The starting design was a nanobody modelled against a gammaproteobacterial MntA family antitoxin, lying across a target strand and its neighbouring helices.

Target sequence: MTSKQNDIIKQLKELAENNADIAVLWLYGSRAKGTEHENSDYDLAIAFKDFSLSNEDAYLRPNLLKLDIATALQYPEDKISVVDVNRAPVYLAFNIIETGVVLYTDGSNRFYTECNRVWSQLNYLQKENRLE

Starting nanobody: QVQLVESGGGLVQAGGSLRLSCAASRRTDSIYRMAWFRQAPGKEREFVAKILWVIGFTTYGDSVKGRFTISRDKGKNTVYLQMDSLKPEDTAVYYCAANAPGDDYPAGYVFKYWGQGTQVTVSS

The two are predicted to dock like this:
């Protein structure tokens, strides 16, 4: 673990604390698993609070947040990935909750409700595949 | 802060069974994962089993798959390791581990809190 990576993680936590639309922030992928290279992306997943956005705005929100993160951290945007956990494919969402690291929660029960939602959706999808 | 207390270790003959317990200090829904690791003399710490606390999803190390079962009792904030068909190779100090949402990076192994360990010895 490099001191540069520790600094970036600290800044990500602070950014999430100061963003009212973030309920949960995960780090996932190679950096969460300890299999990263120095050039590996920071793979980030968010449980967003605002469900009143249009579908178009909700679709764009993760990319806009990625750009804000890149600017705030002075870090290359092509090395940052942001996913809305509520819009991710179910197998990706489950991988995030299974292997990811929670960097921030807003103190609500949102972390726990997302775990339960993703688990329920995965079970439903697997049951439907078996009934084919 | 989470404190972990293991119990249930001891001496058992090969083929026998033991059940380990690990009680976590009471906190409001602050547990994300609980796990068991083990370390034999002269060897690196080895992953044994993990449970996602909220949903109960379990994962096992290859060397114990089919013989060991991890489970939890949410009401008691306790995780268990049922060890069946024990072999001399299972002899080790067994450690309980846990994390909570928001635990500090670098949690590449995702466990911040560790118990003191309990000795399991399997005689041939």
């Amino acid at each position: 673990m490099t001191s540069k990576q520790n600094d970036i993680i600290k800044q990500l936590k602070e950014l999430a604390e100061n963003n009212a639309d973030i309920a949960v922030l995960w780090l996932y992928g190679s950096r969460a698993k300890g299999t990263e290279h120095e050039n590996s992306d920071y793979d980030l997943a968010i449980a967003f609070k605002d469900f009143s956005l249009s579908n178009e705005d909700a679709y764009l929100r993760p990319n806009l947040l990625k750009l804000d993160i890149a600017t705030a951290l002075q870090y290359p945007e092509d090395k940052i990935s942001v996913v809305d956990v509520n819009r991710a494919p179910v197998y990706l969402a489950f991988n995030i909750i299974e292997t990811g690291v929670v960097l921030y929660t807003d103190g609500s029960n949102r972390f726990y409700t997302e775990c339960n939602r993703v688990w329920s959706q995965l079970n439903y999808l697997q049951k439907e595949n078996r009934l084919e | 802060q989470v404190q972990l207390v293991e119990s249930g270790g001891g001496l058992v003959q090969a083929g026998g069974s033991l059940r380990l317990s690990c009680a976590a200090s009471r906190r409001t829904d602050s547990i994300y994962r609980m796990a068991w690791f083990r370390q034999a003399p002269g060897k690196e710490r080895e992953f044994v089993a993990k449970i996602l606390w909220v949903i109960g999803f379990t994962t096992y190390g290859d060397s114990v798959k089919g013989r060991f079962t991890i489970s939890r009792d949410k009401g008691k904030n306790t995780v268990y390791l049922q060890m069946d068909s024990l072999k001399p190779e299972d002899t080790a100090v067994y450690y309980c581990a846990a994390n909570a949402p928001g635990d500090d990076y670098p949690a590449g192994y995702v466990f911040k809190y560790w118990g003191q360990g309990t000795q399991v010895t399997v005689s041939s």

Residues are numbered sequentially along each chain, not by an antibody scheme. In CDR1, Y32 and R33 hydrogen-bonded to the target backbone between I97 and G100. In CDR2, L52, V54, I55 and F57 covered a helical surface comprising target F94, E98, Y112, C115 and W119. In CDR3, P101 lay against target V102 and F111, G102 paired with the backbone of that valine, and Y105 reached target I9 and L27. All structures and binding effects here, however plausible, were computed rather than measured.

Once the R33→M + G102→S variant was considered, binding was expected to fall far below that of the starting design, the current lead. No reliable pose emerged. Methionine could not supply the side-chain hydrogen bonds that arginine offered the backbone of target I97, E98 and G100, a plausible cost, though serine may have contributed.

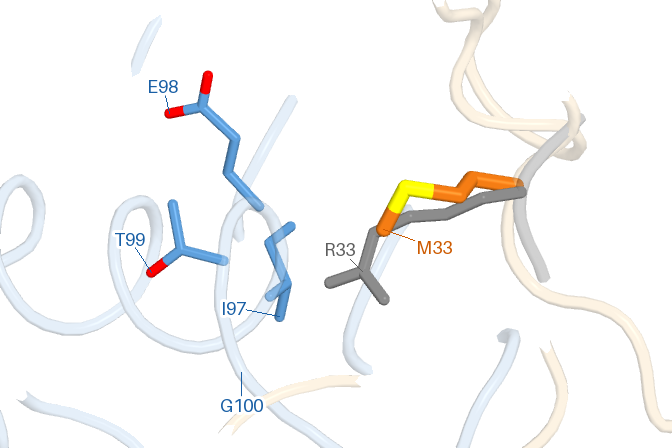
R33→M is overlaid on the earlier pose near target I97, E98 and G100, with the old side chain gray, the new one orange and target residues blue. Only one of the repeated predictions is pictured each time, with dashes for its possible hydrogen bonds; the text follows the consensus of the predictions, so the two can differ.

For I31→K + P101→R, the prediction was much weaker binding, with an uncertain placement. Binder I31 had only grazed target Y112, but P101 had rested on target V102 and F111, a nonpolar patch probably ill suited to a long, charged arginine.

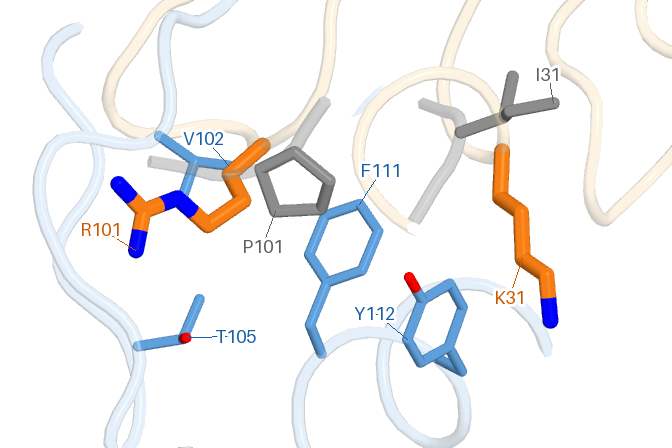
I31→K + P101→R is overlaid on the earlier pose near target V102, F111 and Y112.

Y32→R + D103→N sharply weakened predicted affinity and left the pose unresolved. Binder D103 had been peripheral, so suspicion fell on losing Y32, which had combined a hydrogen bond to target I97 with packing against target V102 and F111.

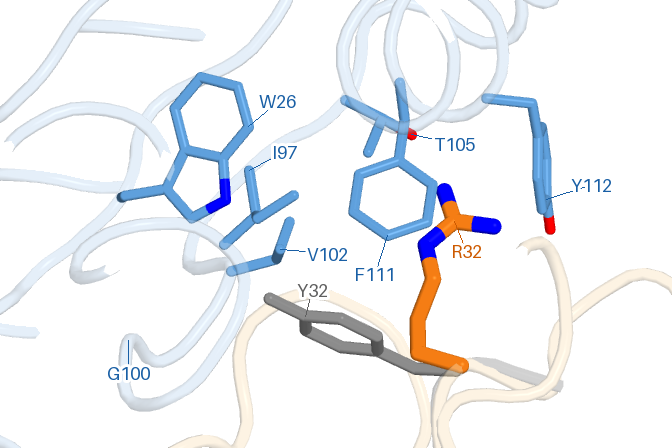
Y32→R is overlaid on the earlier pose near target I97, V102 and F111.

With V54→W + G102→V + Y105→L, binding was expected to decrease greatly, and no dependable pose was found. Leucine lacked the hydroxyl with which binder Y105 could bond to target Q5 and R31, while the other mutations added bulk at existing contacts. Any of them could have been responsible.

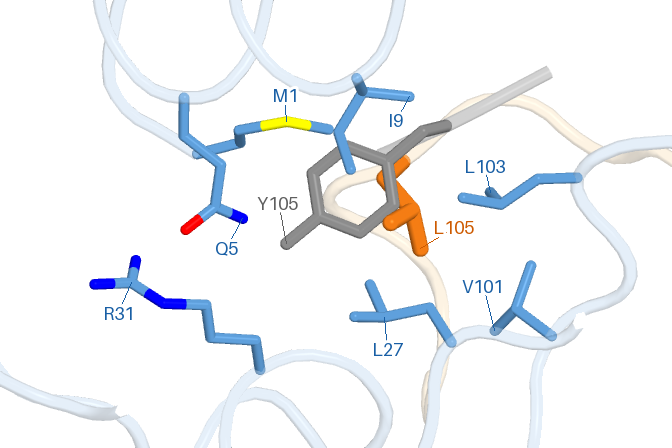
Y105→L is shown with target Q5, I9, L27 and R31.

The computed call on S30→A + I31→L + T59→L was much weaker binding, without a settled pose. The original residues had merely brushed target Y112 or E98, so their contacts did not explain the loss.

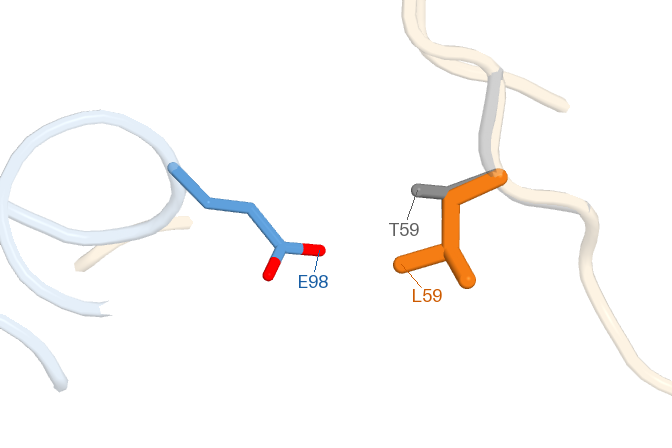
T59→L is overlaid on the earlier pose beside target E98.

K50→S alone greatly weakened predicted affinity and made the placement doubtful. Although the lysine had scarcely touched target E98, its positive charge may have complemented that carboxylate in a way a short, neutral serine could not.

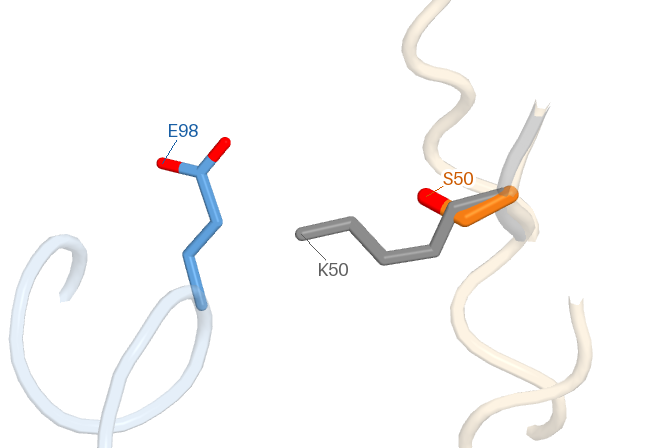
K50→S is overlaid on the earlier pose beside target E98.

Once I31→W + R33→K was introduced, binding was expected to increase greatly, and this variant became the current lead. Lysine kept hydrogen bonds to the backbone of target E98 and G100 but not I97. Binder Y32 gained packing on target I97 and G100 and a hydrogen bond to the latter, suggesting that CDR1 had settled more closely. The tryptophan itself only skimmed target F111 and Y112.

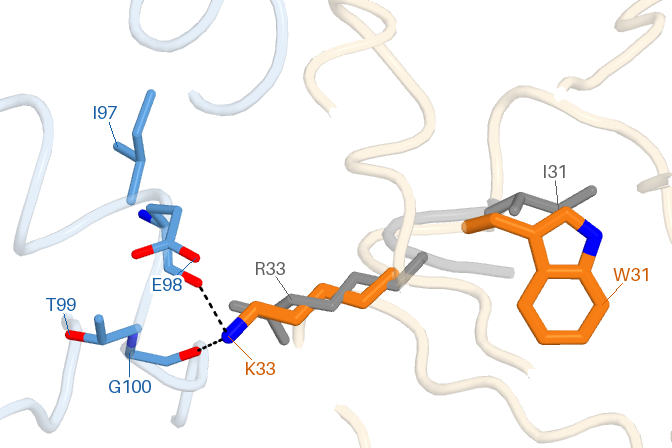
I31→W + R33→K is shown with target I97, E98 and G100.

For F57→Y + Y109→F, predicted binding was about unchanged, and neither mutation was kept. Tyrosine covered target F94, E98 and W119 as phenylalanine had, suggesting that the shared ring was what mattered. Binder position 109 made no lasting contact either way.

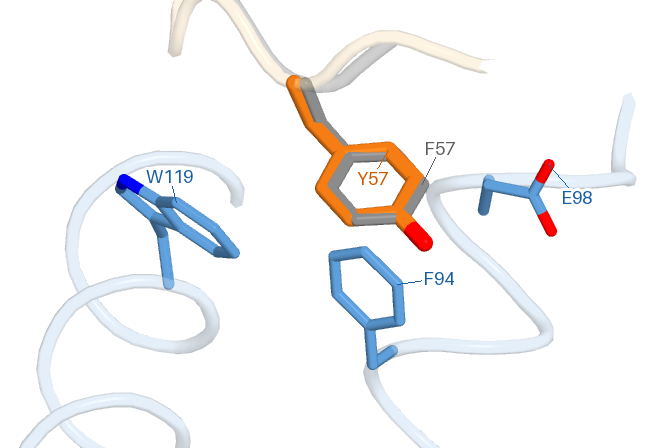
F57→Y is shown with target F94, E98 and W119.

The reversion W31→I severely weakened predicted affinity and left no trustworthy pose. This variant amounted to the starting design with R33→K alone, so the earlier gain required tryptophan, at least alongside lysine. Its faint target contacts did not explain why; it may have supported the loop's shape.

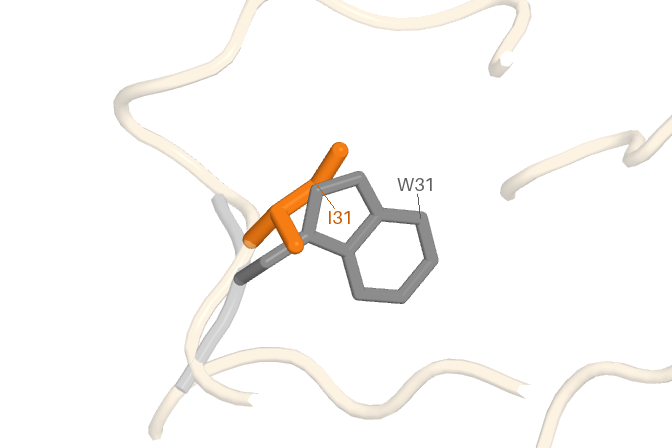
W31→I is shown with no target residue close enough to draw.

With G102→Q, binding was expected to decrease relative to the current lead. Glutamine packed on target T105 and bonded to its backbone, but the backbone pairing with target V102 disappeared, as did a hydrogen bond from binder K50 to target E98. Glycine's small size and flexibility probably allowed the close approach that pairing needed.

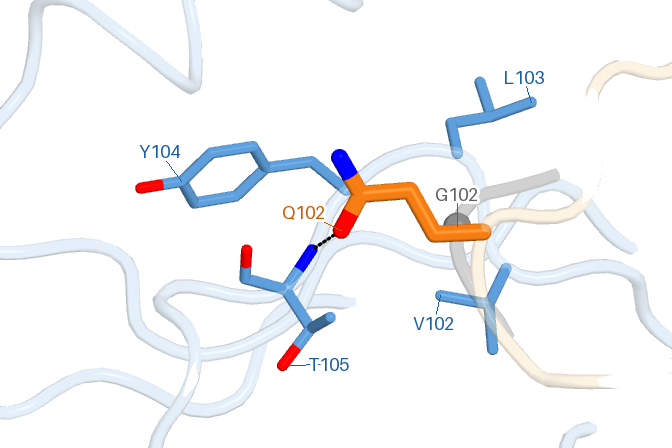
G102→Q is shown with target V102 through T105.

For Y32→E + P106→I + K112→N, the prediction was improved binding, and all three mutations entered the current lead. Glutamate gave up tyrosine's hydrogen bonds to target W26, I97 and G100, but bonded to the backbone of target V102 and still lay against target V101, V102 and F111. Binder I106 grazed target N6, binder A107 gained packing on target Q5, and binder N112 made no steady contact. Target E98 lost a hydrogen bond from binder K33 and a salt bridge with binder K50. No single mutation could be credited with the net gain.

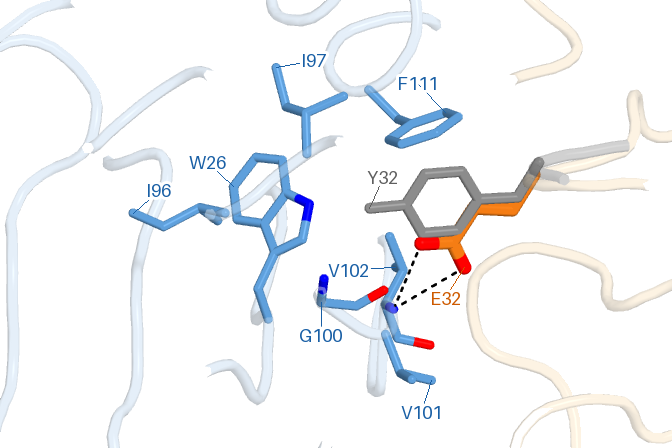
Y32→E is shown with target W26, I97, V101, V102 and F111.

E32→M + K33→I + I55→Y greatly weakened predicted affinity, leaving the pose undetermined. Both CDR1 mutations put nonpolar side chains where polar ones had bonded to target backbone, and tyrosine may have crowded target C115 and W119, where isoleucine had fitted.

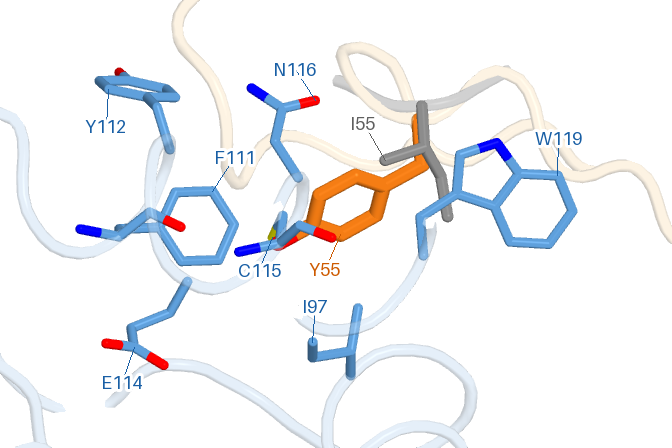
I55→Y is overlaid on the earlier pose near target C115 and W119.

Once N99→R was considered, binding was expected to increase, and the mutation was carried forward. Asparagine had hardly reached target V101, whereas arginine lay against it and hydrogen-bonded to the backbone of target V102. Greater reach, ending in a good donor, probably explained the benefit. Binder V54 also gained packing on target F111, while binder S30 lost its hold on target Y112.

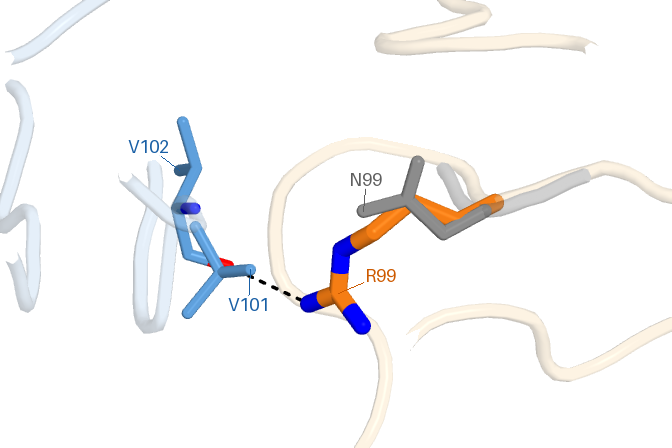
N99→R is shown with target V101 and V102.

The computed call on Y109→W was essentially unchanged binding, so the current lead stood. Neither ring engaged the target steadily, which presumably left the larger one nothing to add.

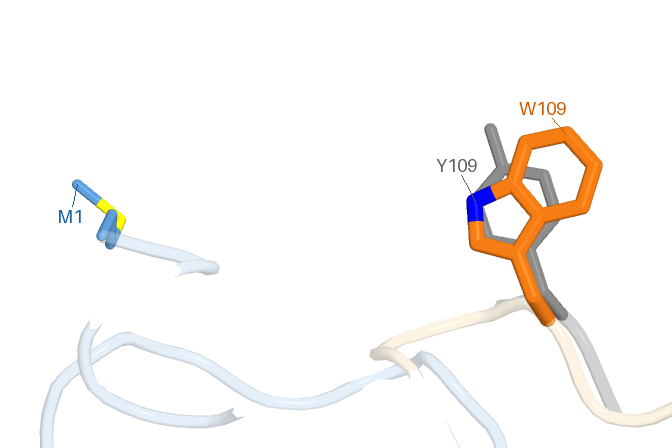
Y109→W is shown with target M1.

T59→V + P101→S + Y109→T weakened predicted affinity. Yet valine gained packing on target E98, binder K50 regained its salt bridge there, and serine still met target V102 and F111, while threonine had no steady partner. The contacts did not explain the decline, though losing proline's rigid, nonpolar ring was one possible cause.

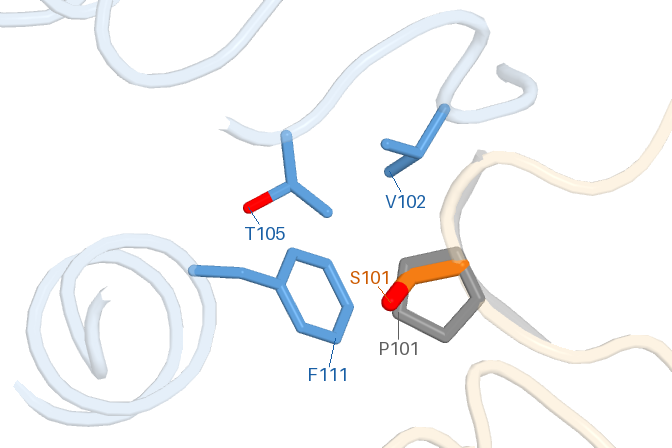
P101→S is shown with target V102, T105 and F111.

With K33→T + G102→L, binding was expected to drop steeply, and the nanobody could not be placed reliably. Threonine was probably too short to replace lysine's bond to target G100, and leucine may have obstructed the backbone bonds that glycine had made with target K13 and V102.

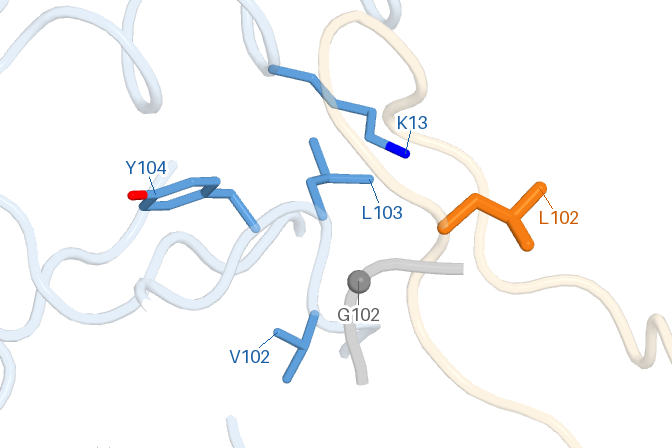
G102→L is overlaid on the earlier pose near target K13 and V102.

For F57→K + D103→L + I106→W, the prediction was far weaker binding. Lysine formed a salt bridge with target E98 and still touched target F94, but lost target W119, while binder V54 parted from target F111. Leucine remained peripheral. Tryptophan's packing on target N6 and new backbone bonds from binder D29 and S30 to target Y112 did not compensate. The missing aromatic ring at binder position 57 was a likely cause, though it was not tested alone.

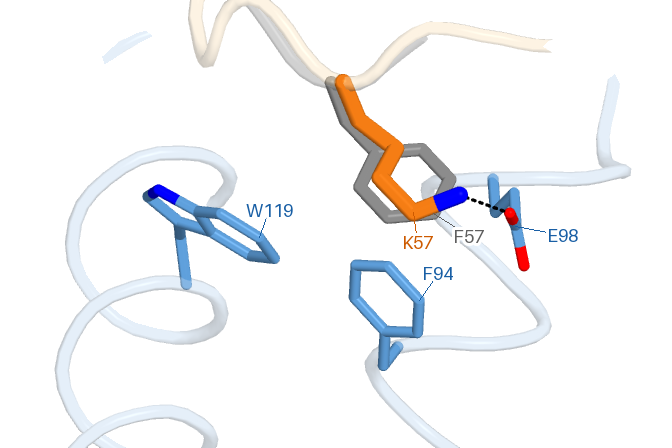
F57→K is shown with target F94, E98 and W119.

The best design overall carried I31→W + Y32→E + R33→K + N99→R + P106→I + K112→N. It had a confidently modelled interface and was predicted to bind far better than the starting design.

Final nanobody: QVQLVESGGGLVQAGGSLRLSCAASRRTDSWEKMAWFRQAPGKEREFVAKILWVIGFTTYGDSVKGRFTISRDKGKNTVYLQMDSLKPEDTAVYYCAARAPGDDYIAGYVFNYWGQGTQVTVSS

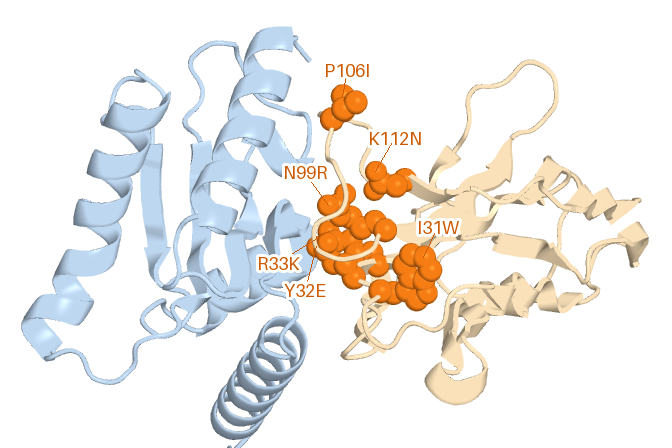
The final complex is shown with the target pale blue, the binder pale orange and the side chains that differ from the start as orange spheres.

The predictions favored a binder that hydrogen-bonded to the target backbone from E98 to V102 and covered the nonpolar surfaces nearby. Long polar side chains at binder E32, K33, K50 and R99 supplied such bonds, G102 allowed direct backbone pairing, and W31 was needed alongside K33 despite its slight contact. Packing came from an aromatic ring, phenylalanine or tyrosine, at binder position 57 over target F94 and W119, together with the aliphatic binder residues L52, V54, I55 and P101. Binder Y105 covered target I9 and L27, and binder D104 formed a salt bridge with target K13.

The predictions disfavored shortening binder K50 to serine, returning W31 to isoleucine and enlarging G102. Less certainly, because the mutations came in groups, they disfavored nonpolar or short residues at binder position 33, lysine at 57, and replacing P101 or Y105. Exchanging aromatic rings at binder position 109 brought no predicted benefit.